# A Nanobody Paratope on the Helical Face of a GIY-YIG Family Protein

## The target and its site

The target is a GIY-YIG nuclease family protein from an unclassified *Mesorhizobium*, and the sequence used here may be one domain of it. The binder is a nanobody, a single antibody domain that makes contact mainly through three loops, CDR1, CDR2 and CDR3. All structures and binding outcomes described here are computed; none has been measured in an experiment.

Target sequence: MALSTEEITKVDRFIRTFDLGLIYIIASDAGGPVKIGKSSLLSGRLDSLQIGNPSELFVYAAFVFDRGKAHAVEQLLHRALGASWLRGEWYSLSASEAKSACRRIIRYGANGTSPGQNRKKATKPTRRKALLAAYRKQIEAMSRQMSPELSRLCPPDERGS

Starting nanobody sequence: QVQLQESGGGLVQPGGSLRLSCAASGSISSFLETGWYRQAPGKQRELVAAIFGGGNTYYADSVKGRFTISRDNAKNTVYLQMNSLKPEDTAVYYCTAFDAKRDYDYWGQGTQVTVSS

Residues are numbered sequentially along each chain shown, not by an antibody numbering scheme.

The site lies mostly on helices of the target. It combines small and apolar residues (Ala80, Ala101, Ile105), an aromatic one (Tyr108), basic ones (Arg79, Arg103, Arg104), and the polar or acidic Ser100 and Glu97. In the starting model, CDR1 of the nanobody meets Ala101, Arg104, Ile105 and Tyr108, CDR2 lies over Arg79, Ala80 and Tyr108, and CDR3 runs along Glu97, Ser100, Arg103 and Arg104. Each design below is compared with the parent sequence, meaning the best sequence found up to that point.

## The CDR2 glycine and the CDR3 phenylalanine

The first design makes the swap G54N in CDR2. It is expected to be a much weaker binder, so the parent sequence stands. In the parent, Gly54 of the nanobody forms a backbone-to-backbone hydrogen bond with the target's Ala80. With Asn54, the model no longer settles on a reliable binding pose. A plausible reason is that the added side chain is hard to accommodate where glycine has none.

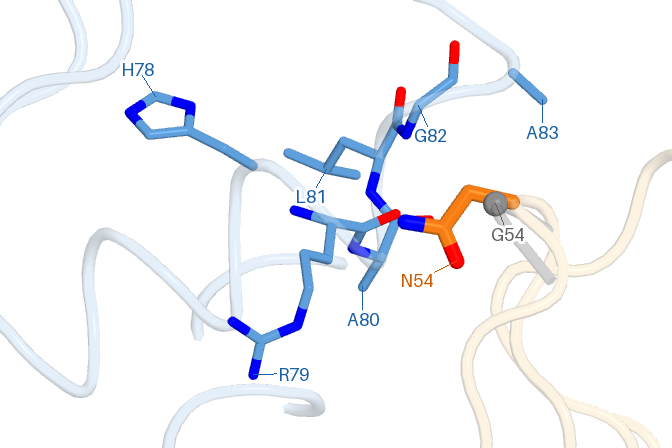
The G54N swap laid onto the parent pose, with the old side chain in gray, the new one in orange, and target residues including Arg79, Ala80 and Ala83 in blue. Each close-up shows one of several predicted models, with close polar atoms joined by dashes; the description keeps to bonds found in a majority of the models.

The next design carries F98Y in CDR3. It ranks far lower than the parent sequence, which is kept. The nanobody's Phe98 rests against the target's Ser100 and the side chain of Arg104. Tyrosine keeps the aromatic ring and adds a hydroxyl, yet no dependable pose is predicted. The likely inference is that this spot does not easily accept the extra polar group.

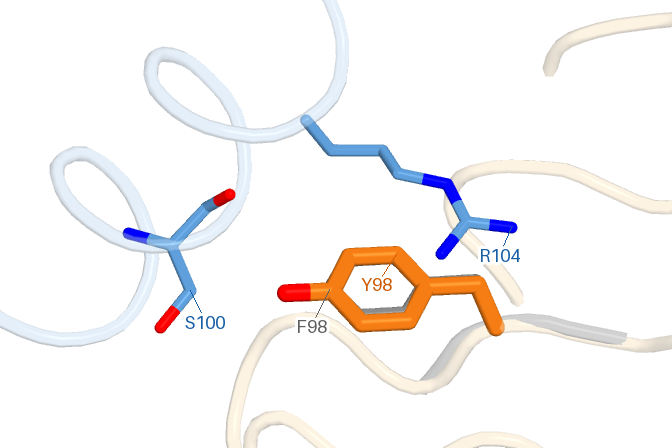
The F98Y swap laid onto the parent pose, beside target residues Ser100 and Arg104.

## The Arg104 contact and the CDR1 leucine

D105E lengthens an acidic side chain in CDR3. The modelled interaction gets stronger, and Glu105 enters the parent sequence. Both the old aspartate and the new glutamate form a salt bridge with the target's Arg104, so the type of contact is unchanged while the pose shifts. The longer side chain may simply reach the arginine more comfortably.

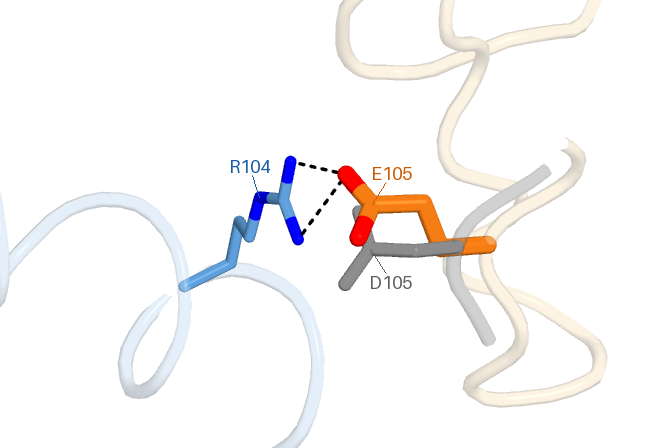
The D105E swap beside target residue Arg104.

In CDR1, L32S replaces an apolar side chain with a small polar one. The prediction shows a large loss, and Leu32 is retained. In the parent, this leucine sits against the target's Ala101, Arg104 and Ile105; with serine, the model finds no trustworthy pose. Serine offers far less apolar surface to Ala101 and Ile105, which probably contributes.

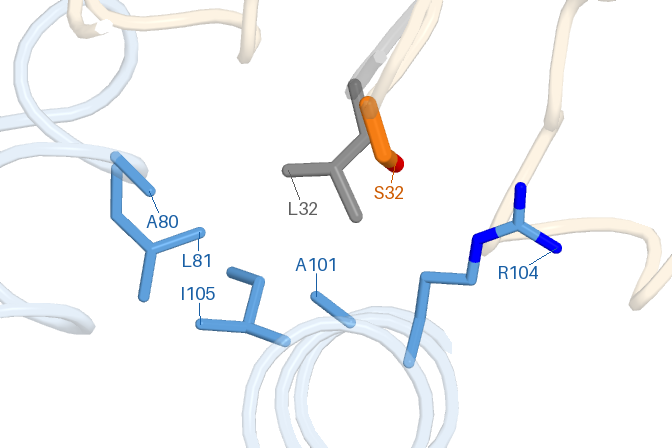
The L32S swap laid onto the parent pose, near target residues Ala101, Arg104 and Ile105.

## CDR2 over Arg79, and CDR1 at Leu32

N56F puts an aromatic ring into CDR2. This design comes out ahead in the prediction and becomes the parent sequence. Asn56 touches the target's Arg79 and Ala80 and hydrogen-bonds through its side chain to the backbone of Ala80. Phe56 gives up that bond but covers Leu76 as well as Arg79 and Ala80. The pose moves too: the nanobody's Tyr58 gains a hydrogen bond to the backbone of Tyr108, while Gly54 loses its backbone bond with Ala80 and Ala100 loses its contact with Ala101. The broad apolar ring probably suits Leu76 and Ala80 better than a small amide does.

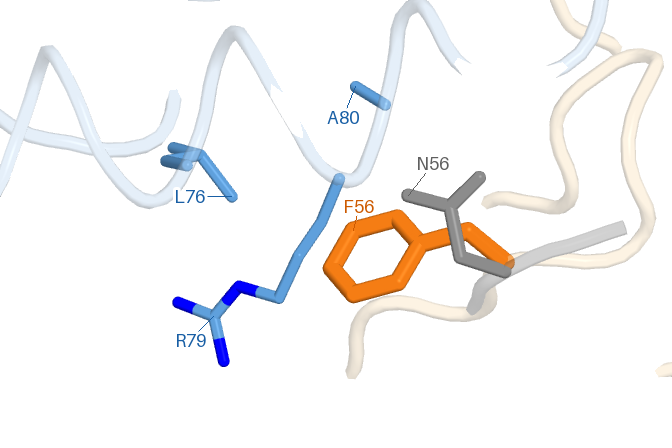
The N56F swap beside target residues Leu76, Arg79 and Ala80, with the old binder laid onto the new pose.

L32K places a long, positively charged side chain at the CDR1 position that meets Ala101, Arg104 and Ile105. It is expected to be a far weaker binder, and the parent sequence keeps its leucine. As modelled, the complex has no reliable pose, so there are no new contacts to read. Lysine brings a positive charge towards Arg104, also positive, and this repulsion is a likely part of the loss.

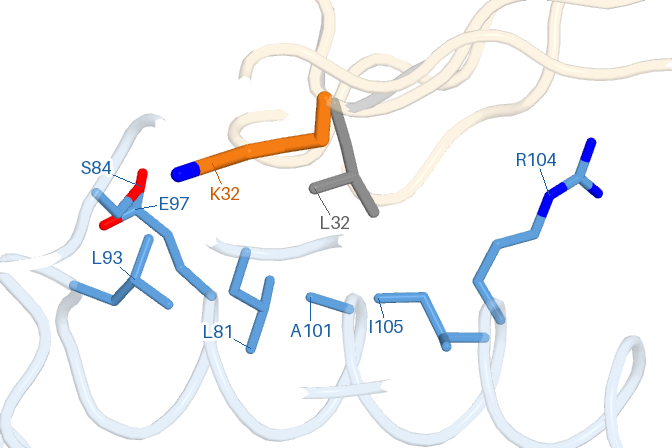
The L32K swap laid onto the parent pose, near target residues Glu97, Ala101, Arg104 and Ile105.

## The charges around Arg104 and Tyr108

E105R reverses the charge at a CDR3 position. The design ranks lower than the parent sequence, which is unchanged. Glu105 forms a salt bridge with the target's Arg104; Arg105 instead sets a like charge close to it. The pose shifts, and the nanobody's Glu33 also loses its own salt bridge with Arg104. Repulsion between the two arginines is the natural explanation.

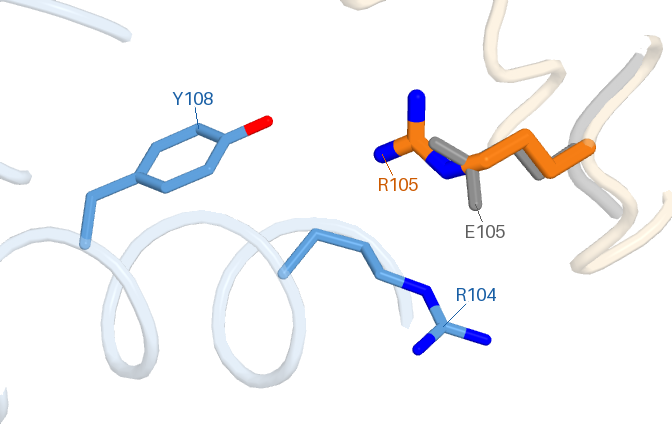
The E105R swap beside target residues Arg104 and Tyr108.

E33Q, in CDR1, removes a charge while nearly preserving the side chain's shape. A predicted loss follows, and Glu33 stays. The glutamate forms a salt bridge with Arg104 and a hydrogen bond to Tyr108. Glutamine hydrogen-bonds to Arg104 and still lies against Tyr108, but it cannot form a salt bridge. Elsewhere, the backbone hydrogen bond from the nanobody's Ala100 to Ser100 disappears. The missing charge may matter here, though that second change leaves its share uncertain.

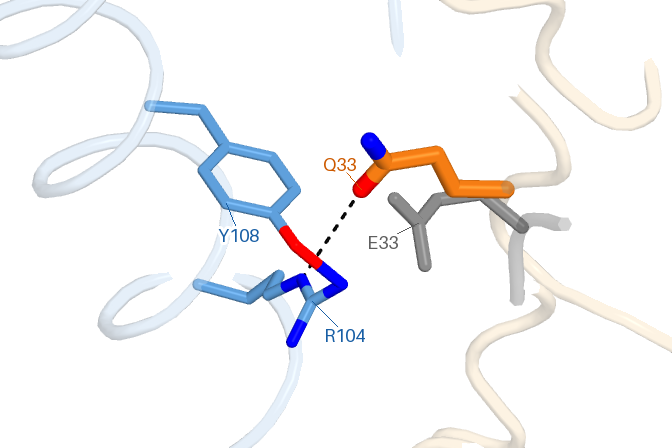
The E33Q swap beside target residues Arg104 and Tyr108.

## The outer parts of CDR3 and CDR2

D103S shortens a CDR3 side chain and removes its charge. It ranks level with the parent sequence, so the aspartate is kept. Asp103 hydrogen-bonds to the target's Ser100, touches Ser100 and Leu150, and forms a salt bridge with Arg103. Ser103 keeps only the hydrogen bond to Ser100, in a slightly different pose. The salt bridge with Arg103 therefore seems to add little to the prediction.

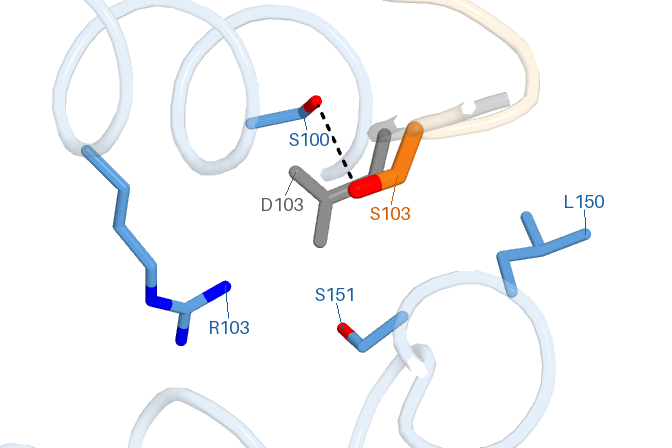
The D103S swap beside target residues Ser100, Arg103 and Leu150.

G53A adds a single methyl group in CDR2. The predicted binding is essentially unchanged, and Gly53 remains. Both residues make only marginal contact with the target's Ala83, so a change this small has little to act on.

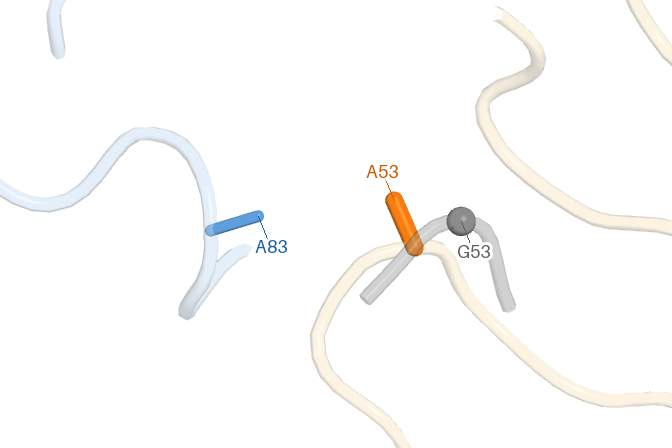
The G53A swap beside target residue Ala83.

Y104Q exchanges a CDR3 aromatic for a polar amide. The design is expected to be a stronger binder and becomes the parent sequence. Tyr104 lies against Cys154, Pro155 and Pro156, near the target's C-terminal end, whereas Gln104 holds no steady contact with the target. The pose shifts, and the nanobody's Ala100 regains its contact with Ala101. The contacts do not fully explain the gain, but they suggest that the tyrosine's hold on this segment is worth little.

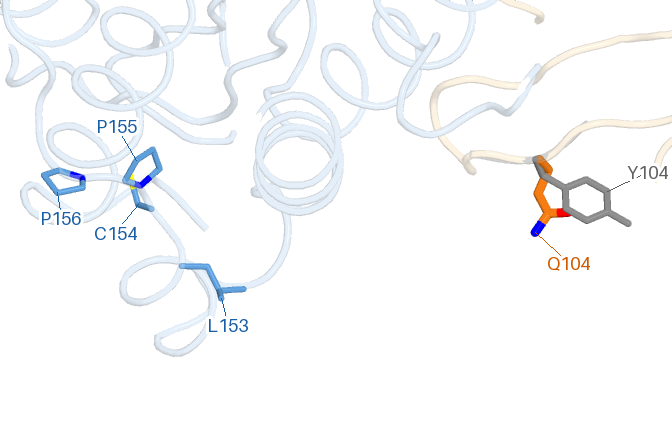
The Y104Q swap beside target residues Cys154, Pro155 and Pro156.

## Swaps across several loops

The next design combines L32N in CDR1, G53Y in CDR2 and D103E in CDR3. It falls far behind in the prediction, and none of the three swaps is carried forward. In the parent, Leu32 covers Ala101, Arg104 and Ile105, Gly53 lies at the margin near Ala83, and Asp103 engages Ser100 and Arg103. The combined variant has no dependable pose. Replacing Leu32 with a polar residue is a plausible contributor, given the losses with serine and lysine, but the shares of the three swaps cannot be separated.

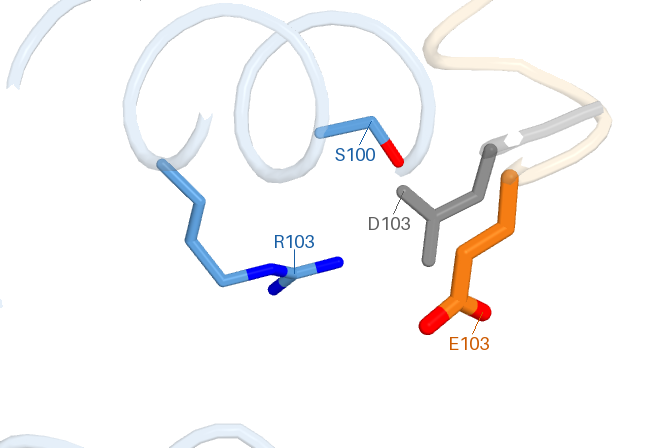
The D103E swap laid onto the parent pose, beside target residues Ser100 and Arg103.

E33S/G53Q/Y58I changes CDR1 once and CDR2 twice. The modelled interaction gets stronger, and all three swaps enter the parent sequence. Ser33 keeps a hydrogen bond to the target's Tyr108 but gives up Glu33's salt bridge with Arg104. Gln53 makes a fuller contact with Ala83 than glycine did. Ile58 still lies against Tyr108, without Tyr58's touch on Leu76 or its hydrogen bond to the Tyr108 backbone. In CDR3, Phe98 loses contact with Ser100, and Glu105 touches Arg104 less closely. More contacts are lost than gained, so they do not explain the improvement, and no single swap can be credited.

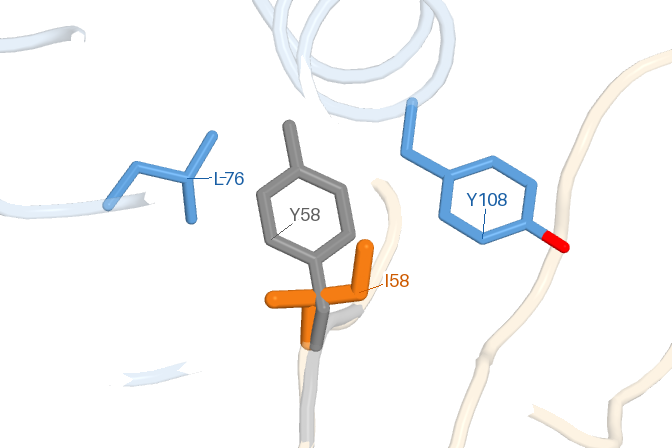
The Y58I swap beside target residues Leu76 and Tyr108, with the old binder laid onto the new pose.

F52M/F98D/D103Y alters one CDR2 position and two in CDR3. It is expected to be a much weaker binder, and the parent sequence is retained. Phe52 lies against the target's Ala80, Ile105 and Tyr108, Phe98 against Arg104, and Asp103 hydrogen-bonds to Ser100. With all three replaced, the model offers no reliable pose. Losing two aromatic rings at once may well contribute, even though Asp98 would bring a negative charge near Arg104; the design does not show which swap does the damage.

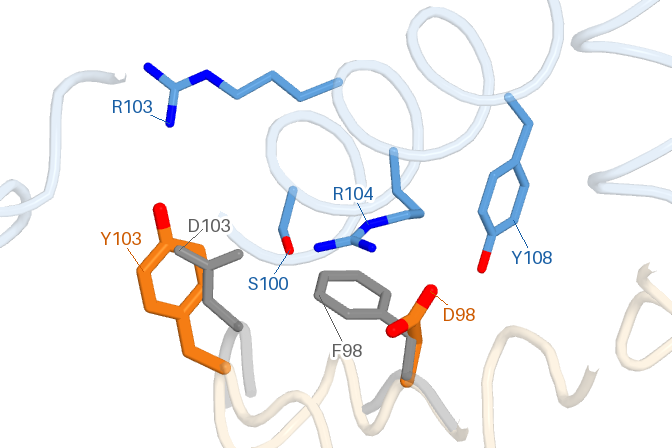
The D103Y and F98D swaps laid onto the parent pose, near target residues Ser100, Arg103, Arg104 and Tyr108.

## Phe52 and the rest of CDR2

F52Y adds only a hydroxyl to the CDR2 ring. The design comes out behind in the prediction, and Phe52 stays. Tyrosine touches the same target residues as phenylalanine: Ala80, Ile105 and Tyr108. The contacts therefore do not account for the loss, though placing a polar group in largely apolar surroundings may carry a cost.

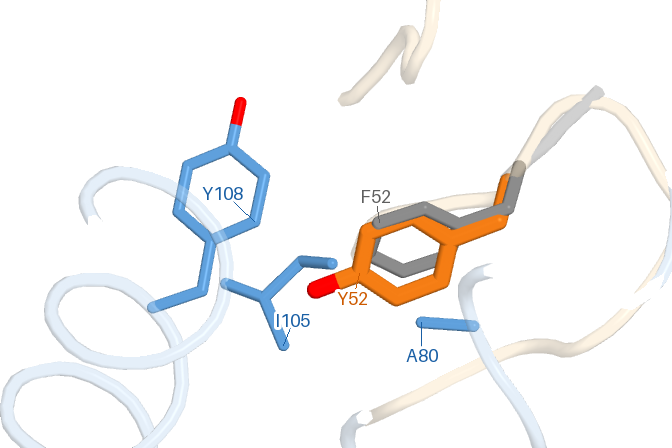
The F52Y swap beside target residues Ala80, Ile105 and Tyr108.

S33D/G54N/K101R touches all three loops. It ranks about even with the parent sequence, which is left as it is. Asp33 forms a salt bridge with Arg104 and keeps the hydrogen bond to Tyr108. Asn54 hydrogen-bonds to the backbone of Arg79 and meets Gly82 and Ala83, while Arg101 stays against Glu97, as Lys101 did. Phe98 regains Ser100, but Ala100 loses its backbone hydrogen bond to that residue. New and lost contacts may offset one another, and the separate effects remain unknown.

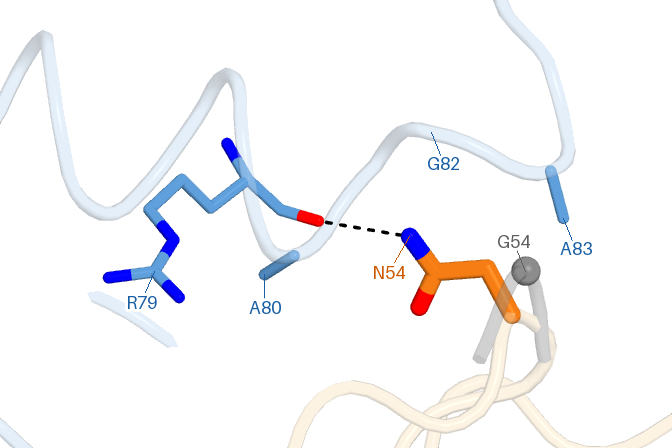
The G54N swap beside target residues Arg79, Ala80, Gly82 and Ala83.

## The resulting sequence

The best design overall is the parent sequence left standing after these comparisons. It differs from the start by E33S/G53Q/N56F/Y58I/Y104Q/D105E, is predicted to bind far better than the start, and has a confidently modelled interface.

Final nanobody sequence: QVQLQESGGGLVQPGGSLRLSCAASGSISSFLSTGWYRQAPGKQRELVAAIFQGGFTIYADSVKGRFTISRDNAKNTVYLQMNSLKPEDTAVYYCTAFDAKRDQEYWGQGTQVTVSS

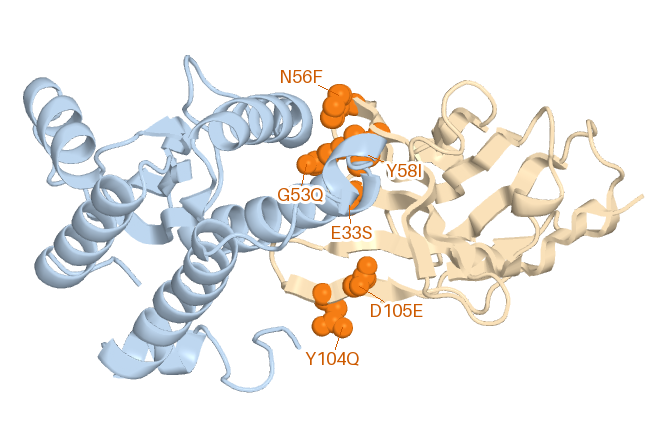
The whole final complex, with the target in pale blue, the binder in pale orange, and the side chains that differ from the start as orange spheres.

## What this target wants from a binder

The predictions favor an apolar and aromatic core. Leucine at position 32 should face Ala101, Arg104 and Ile105: serine and lysine each bring a large predicted loss there, and asparagine appears only in a losing combination. Phenylalanine is preferred at 98 and 52. Adding a hydroxyl costs a great deal at 98 and a plain amount at 52. At 56, phenylalanine does better than asparagine by spreading over Leu76, Arg79 and Ala80. Around Tyr108, the final model also uses Tyr37, Leu47, Ala50 and Ile58, although the isoleucine was tested only alongside other swaps.

Charge matters most clearly at position 105, where an acid should face Arg104. Glutamate ranks above aspartate, and arginine is to be avoided. Position 103 calls for a hydrogen bond to Ser100, which serine provides about as well as aspartate; glutamate and tyrosine appear there only in losing combinations. At 101, a basic residue can face Glu97, with arginine tested only in a combination that came out level.

Other positions call for caution. At 33, glutamine alone is unfavorable, yet serine belongs to a favorable combination and aspartate to a neutral one, so a salt bridge from this position does not look essential. Position 53 tolerates alanine, and glutamine sits in a favorable combination. At 54, asparagine is very costly in the starting sequence but part of a neutral combination later, so its effect seems to depend on the surrounding sequence and pose. At 104, glutamine outranks tyrosine despite making fewer contacts, a reminder that touching more of the target does not by itself improve the prediction.